Student: The target is a bacterial BON domain-containing protein, with the sequence MSDEVCRYELNRKVRNILVSHNADMTKISYTSSNRTVCIYGSLWNNNNTDFNMSTVKALVSDLMNIPRVNSIQFDLDNWVIVADPGELVVMKGKESEMLPWGKDKNDPFL

The starting minibinder is SLARIERAIRLLERGEDILLRKIARARRRIAARLASANFSARKYRKDQDDLEENQDMLKQIRAMLRRKRRERAAEIRRQNQ

Co-folded model of the target and the binder:
């Protein structure tokens, strides 16, 4: 079995999961090798707004459930995600990327 | 294996820095609300809930950092045997 075929199949599954959650595929990149998936870039939905926390957790869960994946590594500009067995941290990585309208938790005068 | 552990530590340290900045700003926002003539109990409670959520996440990240640093130390010892 060639590593290129396994890599193609893993990349296809990653792409399908990202698309199914409406991720902006122009801002995110991924690679896979030897049962490790690396996801990098920025995670945005297609309408140029942030995902909410529950959607990101669902997306990460779907990625972790891909058969034959032992490790998923995230290196995103706007999210900090660490997914280990029994441990999951998901948090926004940039404070200015709050909801586009009506939320600005960095402004003490609102 | 060591490279993976060190990468996780760097990501968690980035998360810690972000949370510390968010917590500092939230505390400033809360202080400004208490001093404001236009006090809103609803906004004040919301800011307190956000602060508590970030403080809880910080505790989780610090616990994970402690575990990963122990794992790194053990891996270094194993490689030196």
């Amino acid at each position: 079995m060639s590593d290129e075929v396994c890599r193609y199949e893993l990349n296809r599954k990653v792409r399908n999961i990202l698309v199914s959650h409406n991720a902006d595929m122009t801002k995110i990149s991924y690679t896979s090798s030897n049962r490790t998936v690396c996801i990098y870039g920025s995670l945005w939905n297609n309408n140029n707004t942030d995902f909410n926390m529950s959607t990101v957790k669902a997306l990460v869960s779907d990625l972790m459930n891909i058969p034959r994946v032992n490790s998923i590594q995230f290196d995103l500009d706007n999210w900090v995600i660490v997914a280990d067995p029994g441990e999951l941290v998901v948090m926004k990585g940039k404070e200015s990327e709050m909801l586009p309208w009506g939320k600005d938790k960095n402004d003490p005068f609102l | 294996s060591l490279a993976r552990i060190e990468r996780a530590i760097r990501l968690l340290e980035r998360g810690e820095d972000i949370l510390l900045r968010k917590i500092a700003r939230a505390r400033r926002r809360i202080a400004a609300r208490l001093a404001s003539a236009n006090f809103s109990a609803r906004k004040y409670r919301k800011d307190q809930d956000d602060l508590e959520e970030n403080q809880d996440m910080l505790k989780q990240i610090r616990a994970m950092l402690r575990r990963k640093r122990r794992e790194r130390a053990a891996e270094i010892r194993r490689q030196n045997q």

All structures and binding changes here come from a computational model rather than from measurement.

Which way does Y44V, in the binder's second helix, move predicted affinity? The starting design has no reliable pose, so the contacts of Y44 are unknown.

Tutor: Upward, and this variant becomes the running best. V44 makes no lasting contact with the target, so contacts don't explain the gain.

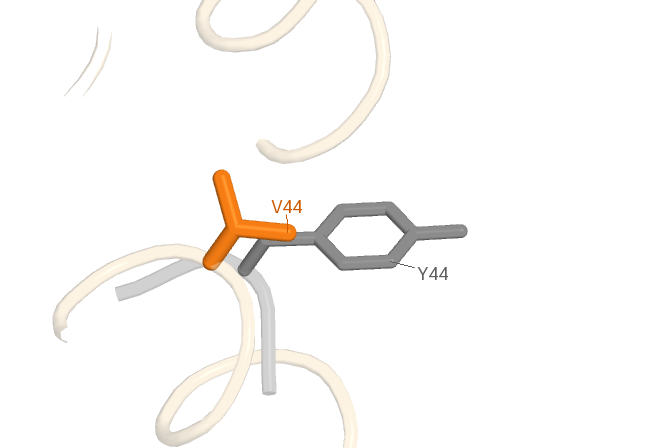
Y44V, with the old side chain gray and the new one orange; target residues, blue in the close-ups, are too distant to be drawn here. In every panel, a dashed line is a polar contact in that particular model; the text follows the consensus of the predictions, so the two can differ.

Student: Is R14Q/R67A worth pursuing? In the first helix, R14 hydrogen-bonds to the backbone of target L76 and W79. In the second, R67 forms a salt bridge with target E87.

Tutor: No, it is predicted to bind worse, and the model cannot settle on a pose. Glutamine is shorter than arginine and uncharged, while alanine cannot form a salt bridge. Either loss could be responsible.

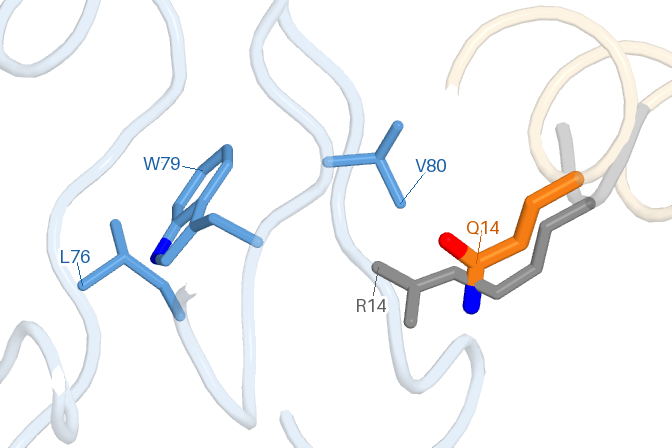
R14Q beside target L76, W79 and V80.

Student: Evaluate K59E/M64V, both in the second helix. K59 has no steady partner, while M64 rests against target V82, E87 and V89.

Tutor: Predicted affinity increases, so both mutations carry forward. E59 still has no partner, V64 keeps only the contact with target V89, and binder I61 now meets target M91. A smaller side chain may let the helix settle better against the target's strands, though the charge reversal could also contribute.

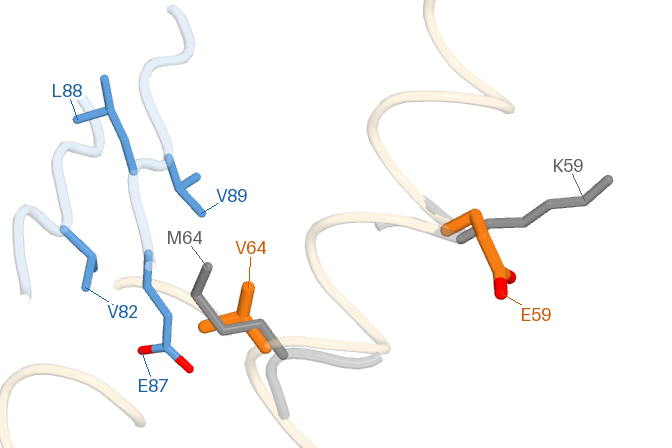
M64V and K59E, with target V82, E87, L88 and V89.

Student: Where does L12K/Q60R take affinity? L12, in the first helix, lies against target V82 and V89. Q60, in the second, hydrogen-bonds to the backbone of target L88.

Tutor: Sharply downward in the prediction, with no dependable pose. Pressing a charged lysine against valines is probably costly, and arginine may not reproduce the glutamine's hydrogen bond. This variant cannot separate those effects.

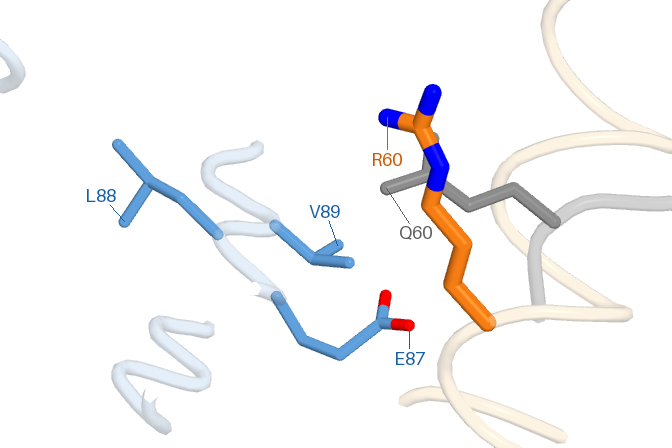
Q60R near target E87, L88 and V89.

Student: Is R33A a useful mutation? This first-helix arginine forms a salt bridge with target D107 and leans on target F109.

Tutor: No, modelled binding is weaker. A33 loses both partners, and binder K43 also loses its salt bridges to target D104 and D107, although binder R7 picks up contact with target Q73. Arginine offers both a charge and a long surface for an aromatic ring to lie against, which likely helps hold this target loop in place.

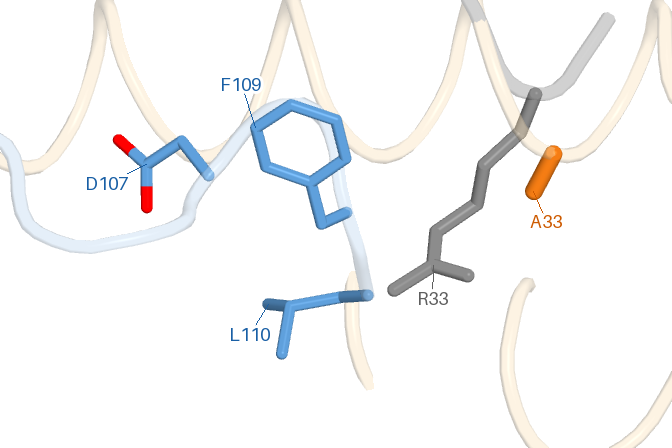
R33A with target D107, F109 and L110.

Student: Assess L12W/K68R. L12 sits on target V82 and V89, and K68, in the second helix, forms salt bridges with target D84 and E87.

Tutor: Predicted affinity falls steeply, and the pose becomes uncertain. K68R preserves the charge, so I suspect tryptophan is too bulky for the space by the valines, but the arginine may share the blame.

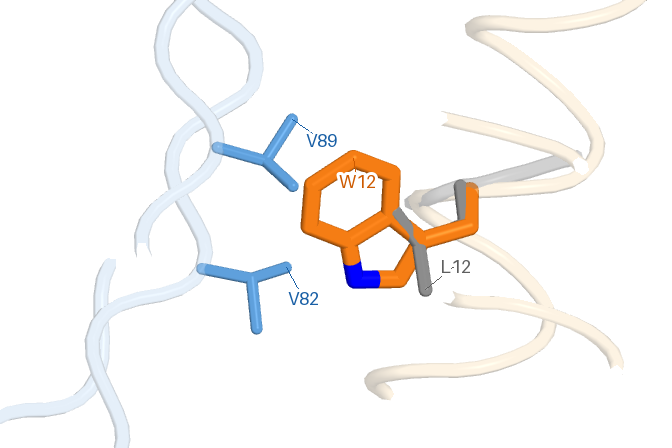
L12W by target V82 and V89, with the variant laid onto the earlier design's pose.

Student: Which direction does affinity go with L11V? This first-helix leucine only grazes target F74, D75, V80 and I81.

Tutor: Upward, by the model, giving a new running best. V11 nestles against target V80. The shorter, branched side chain seems to fit this hydrophobic spot on the strand more snugly than leucine.

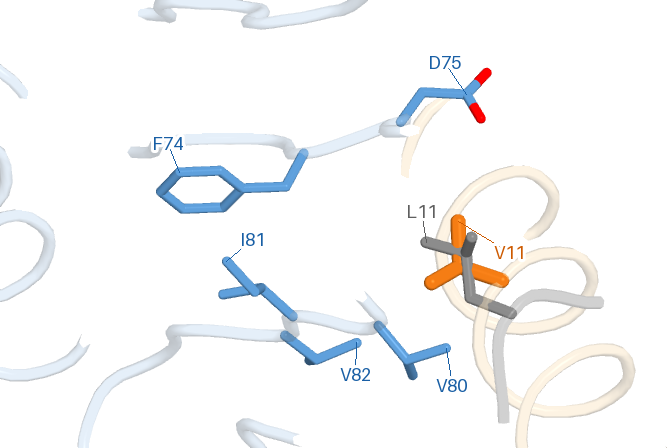
L11V among target F74, D75, V80, I81 and V82.

Student: Is R33K/K43H worth keeping? R33 engages target D107 and F109, while K43, in the second helix, forms salt bridges with target D104 and D107.

Tutor: No, it is expected to bind worse. Neither new residue holds a steady contact, and binder R29 comes away from target L110. Histidine is short and mostly neutral, a poor partner for aspartates. Lysine keeps the charge at 33 but lacks arginine's broad, flat tip. Either mutation may loosen the loop.

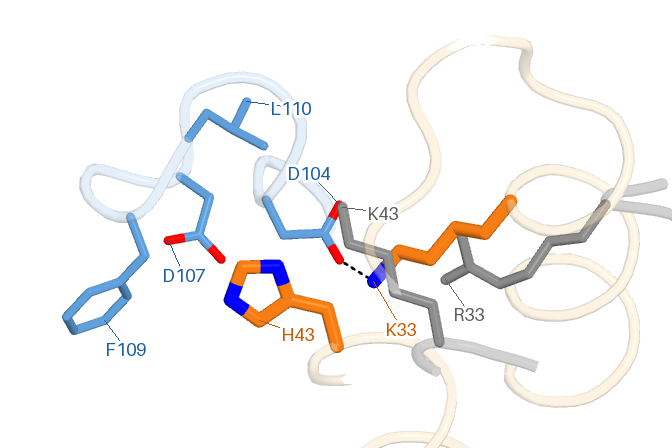
K43H and R33K, with target D104, D107, F109 and L110.

Student: Evaluate A8Y/V11K, both in the first helix. A8 just brushes target V82, and V11 rests on target V80.

Tutor: Computed affinity decreases greatly. Y8 does lie against target V82 and hydrogen-bond to the backbone of target I72, and K11 forms a salt bridge with target D75. But binder L12 loses target V89, and binder R14 loses its bonds to the backbone of target L76 and W79. The larger side chains apparently win their contacts by displacing the helix from more valuable ones.

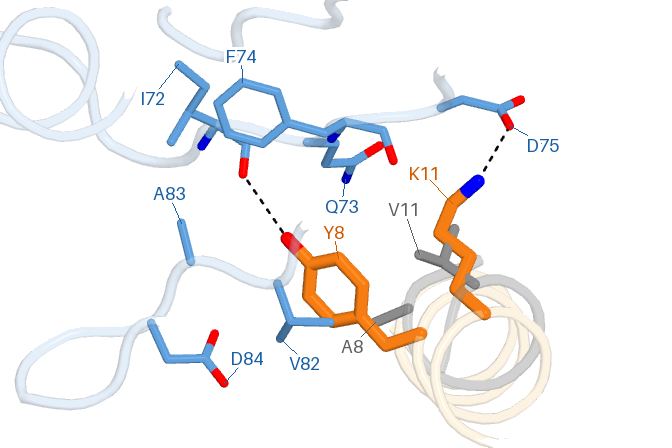
V11K and A8Y beside the target stretches I72 to D75 and V82 to D84.

Student: How does affinity shift with R4Y/K46Y? R4, early in the first helix, touches target Q73. K46, in the second, has no regular contact.

Tutor: Downward, the model predicts. Y4 keeps target Q73 and adds a hydrogen bond to target D84, while Y46 meets target P108 and F109. Meanwhile, binder M57 loses target M91, binder V64 loses target V89, and binder K68 loses its salt bridge to target E87. Gains at the edges seem to cost the second helix its grip.

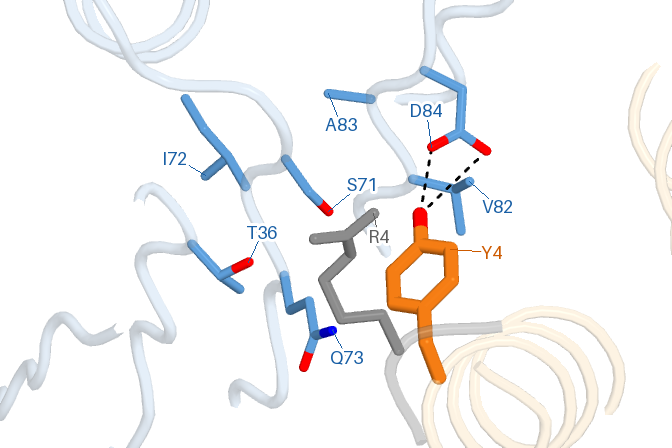
R4Y with nearby target residues, including S71, Q73, V82 and D84.

Student: Is K22W/I61V worth pursuing? K22, in the first helix, scarcely reaches target E95. I61, in the second, sits against target V89.

Tutor: Yes, it is predicted to bind better and becomes the running best. W22 lies across target E95 and M98, with a backbone hydrogen bond to E95, and binder I18 now contacts that glutamate too. V61 only skims target V89 and M91. The broad tryptophan ring plausibly suits this short target helix, but neither mutation is assessed alone.

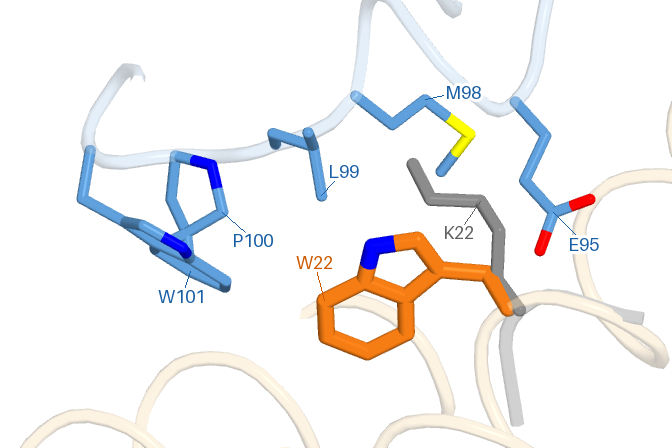
K22W with target E95, M98, L99, P100 and W101.

Student: What is the effect of S36T? S36 lies in the loop between the binder's helices and makes glancing contact with target F109.

Tutor: There is no discernible effect on predicted affinity, so serine stays. T36 touches target F109 just as lightly, and the extra methyl group seems to add little.

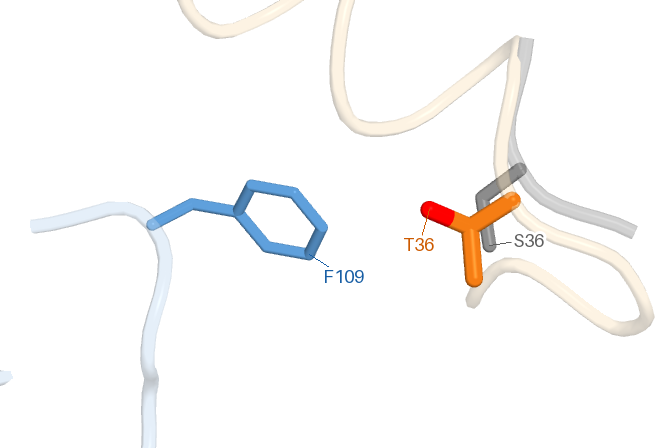
S36T beside target F109.

Student: Which way does R21Y move affinity? R21, in the first helix, forms a salt bridge with target E95.

Tutor: Far downward in the model. Y21 merely brushes target L99. Binder W22 also loses its hold on target E95, and binder R14 its hydrogen bond to the backbone of target G93. The salt bridge probably positions this part of the target for the neighboring contacts, which a neutral ring cannot do.

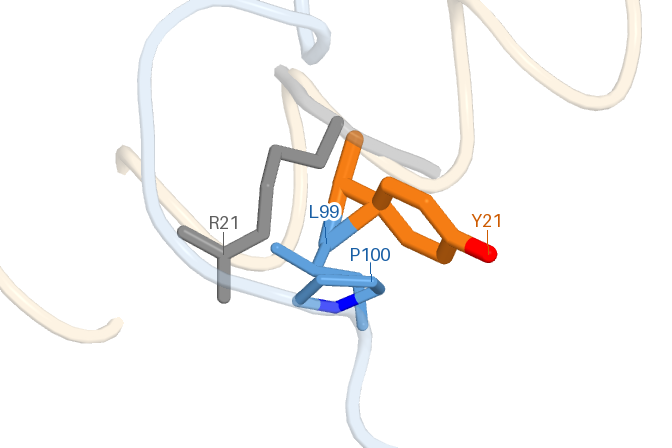
R21Y near target L99 and P100, with the old binder laid onto the new pose.

Student: Is R67Y worth taking forward? R67 lies along target E87 and pairs with its charge.

Tutor: No, it is predicted to bind much worse. Y67 finds no stable partner. Farther away, binder R14 loses its bond to target G93, while binder I18 loses its contact with target E95 and binder W22 its hydrogen bond there. The salt bridge may help align the whole binder.

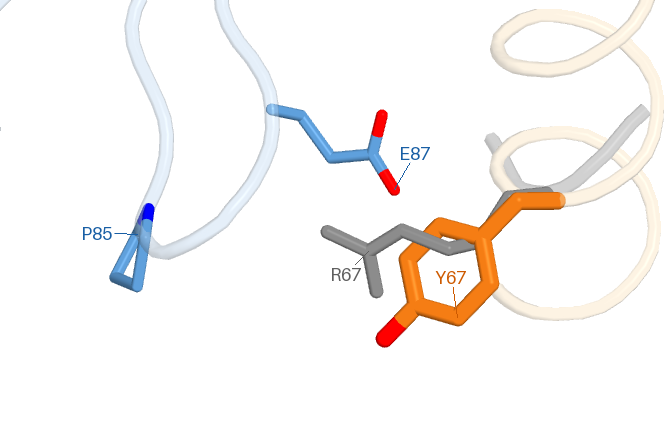
R67Y with target P85 and E87.

Student: Evaluate L12F, at the leucine resting on target V82 and V89.

Tutor: Modelled affinity drops heavily, and no trustworthy pose emerges. Here the mutation at 12 stands alone, and being hydrophobic is evidently not enough. Together with the lysine and tryptophan variants, it suggests a site that needs leucine's size and shape as well as its nonpolar character.

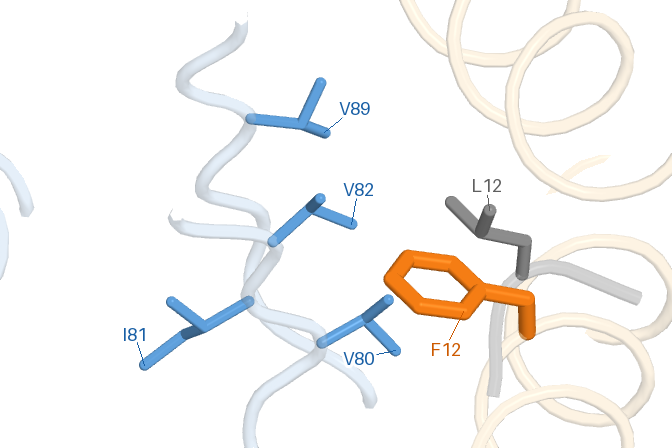
L12F next to target V80, I81, V82 and V89.

Student: Where does affinity go with R67E, again at the arginine paired with target E87?

Tutor: Steeply downward, as predicted by the model. E67 puts a negative charge close to target E87. Binder R4 gains contact with target S71, but binder R14 and W22 lose their hydrogen bonds to target G93 and E95, and binder R29 loses target L110. Repulsion likely plays a part, though neutral tyrosine also fares badly, so the missing salt bridge is the common thread.

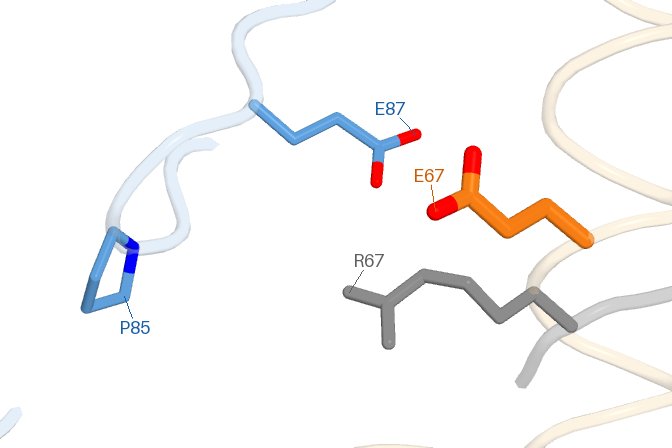
R67E with target P85 and E87.

Student: Which design comes out best overall?

Tutor: The one carrying L11V/K22W/Y44V/K59E/I61V/M64V. It is predicted to bind far better than the start, with a confidently modelled interface.

Its sequence is SLARIERAIRVLERGEDILLRWIARARRRIAARLASANFSARKVRKDQDDLEENQDMLEQVRAVLRRKRRERAAEIRRQNQ

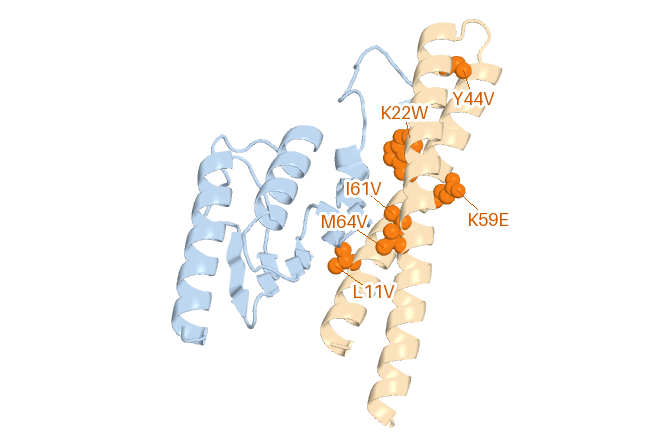
The whole final complex, with the target pale blue, the binder pale orange and the side chains that differ from the start as orange spheres.

Student: What does this target want from a binder?

Tutor: The predictions favor modest aliphatic side chains against its strands: binder V11 on target V80, L12 on target V82 and V89, and V64 on target V89, with binder I18, L19 and M57 covering target M91. A large aromatic fits at binder position 22, over target E95 and M98, though that evidence comes from a paired mutation.

Around this core, they favor positive charges facing the target's acidic residues. Single mutations support binder R21 against target E95, R67 against target E87, and R33 against target D107 and F109. Binder K43 and K68 add salt bridges, and binder R14 and Q60 hydrogen-bond to the target's backbone, but these are only ever changed alongside other residues.

The predictions argue against aromatic or charged residues at binder position 12, against giving up the arginines at 21, 33 and 67, and against bulky additions that gain local contacts while pulling either helix away from the target's strands.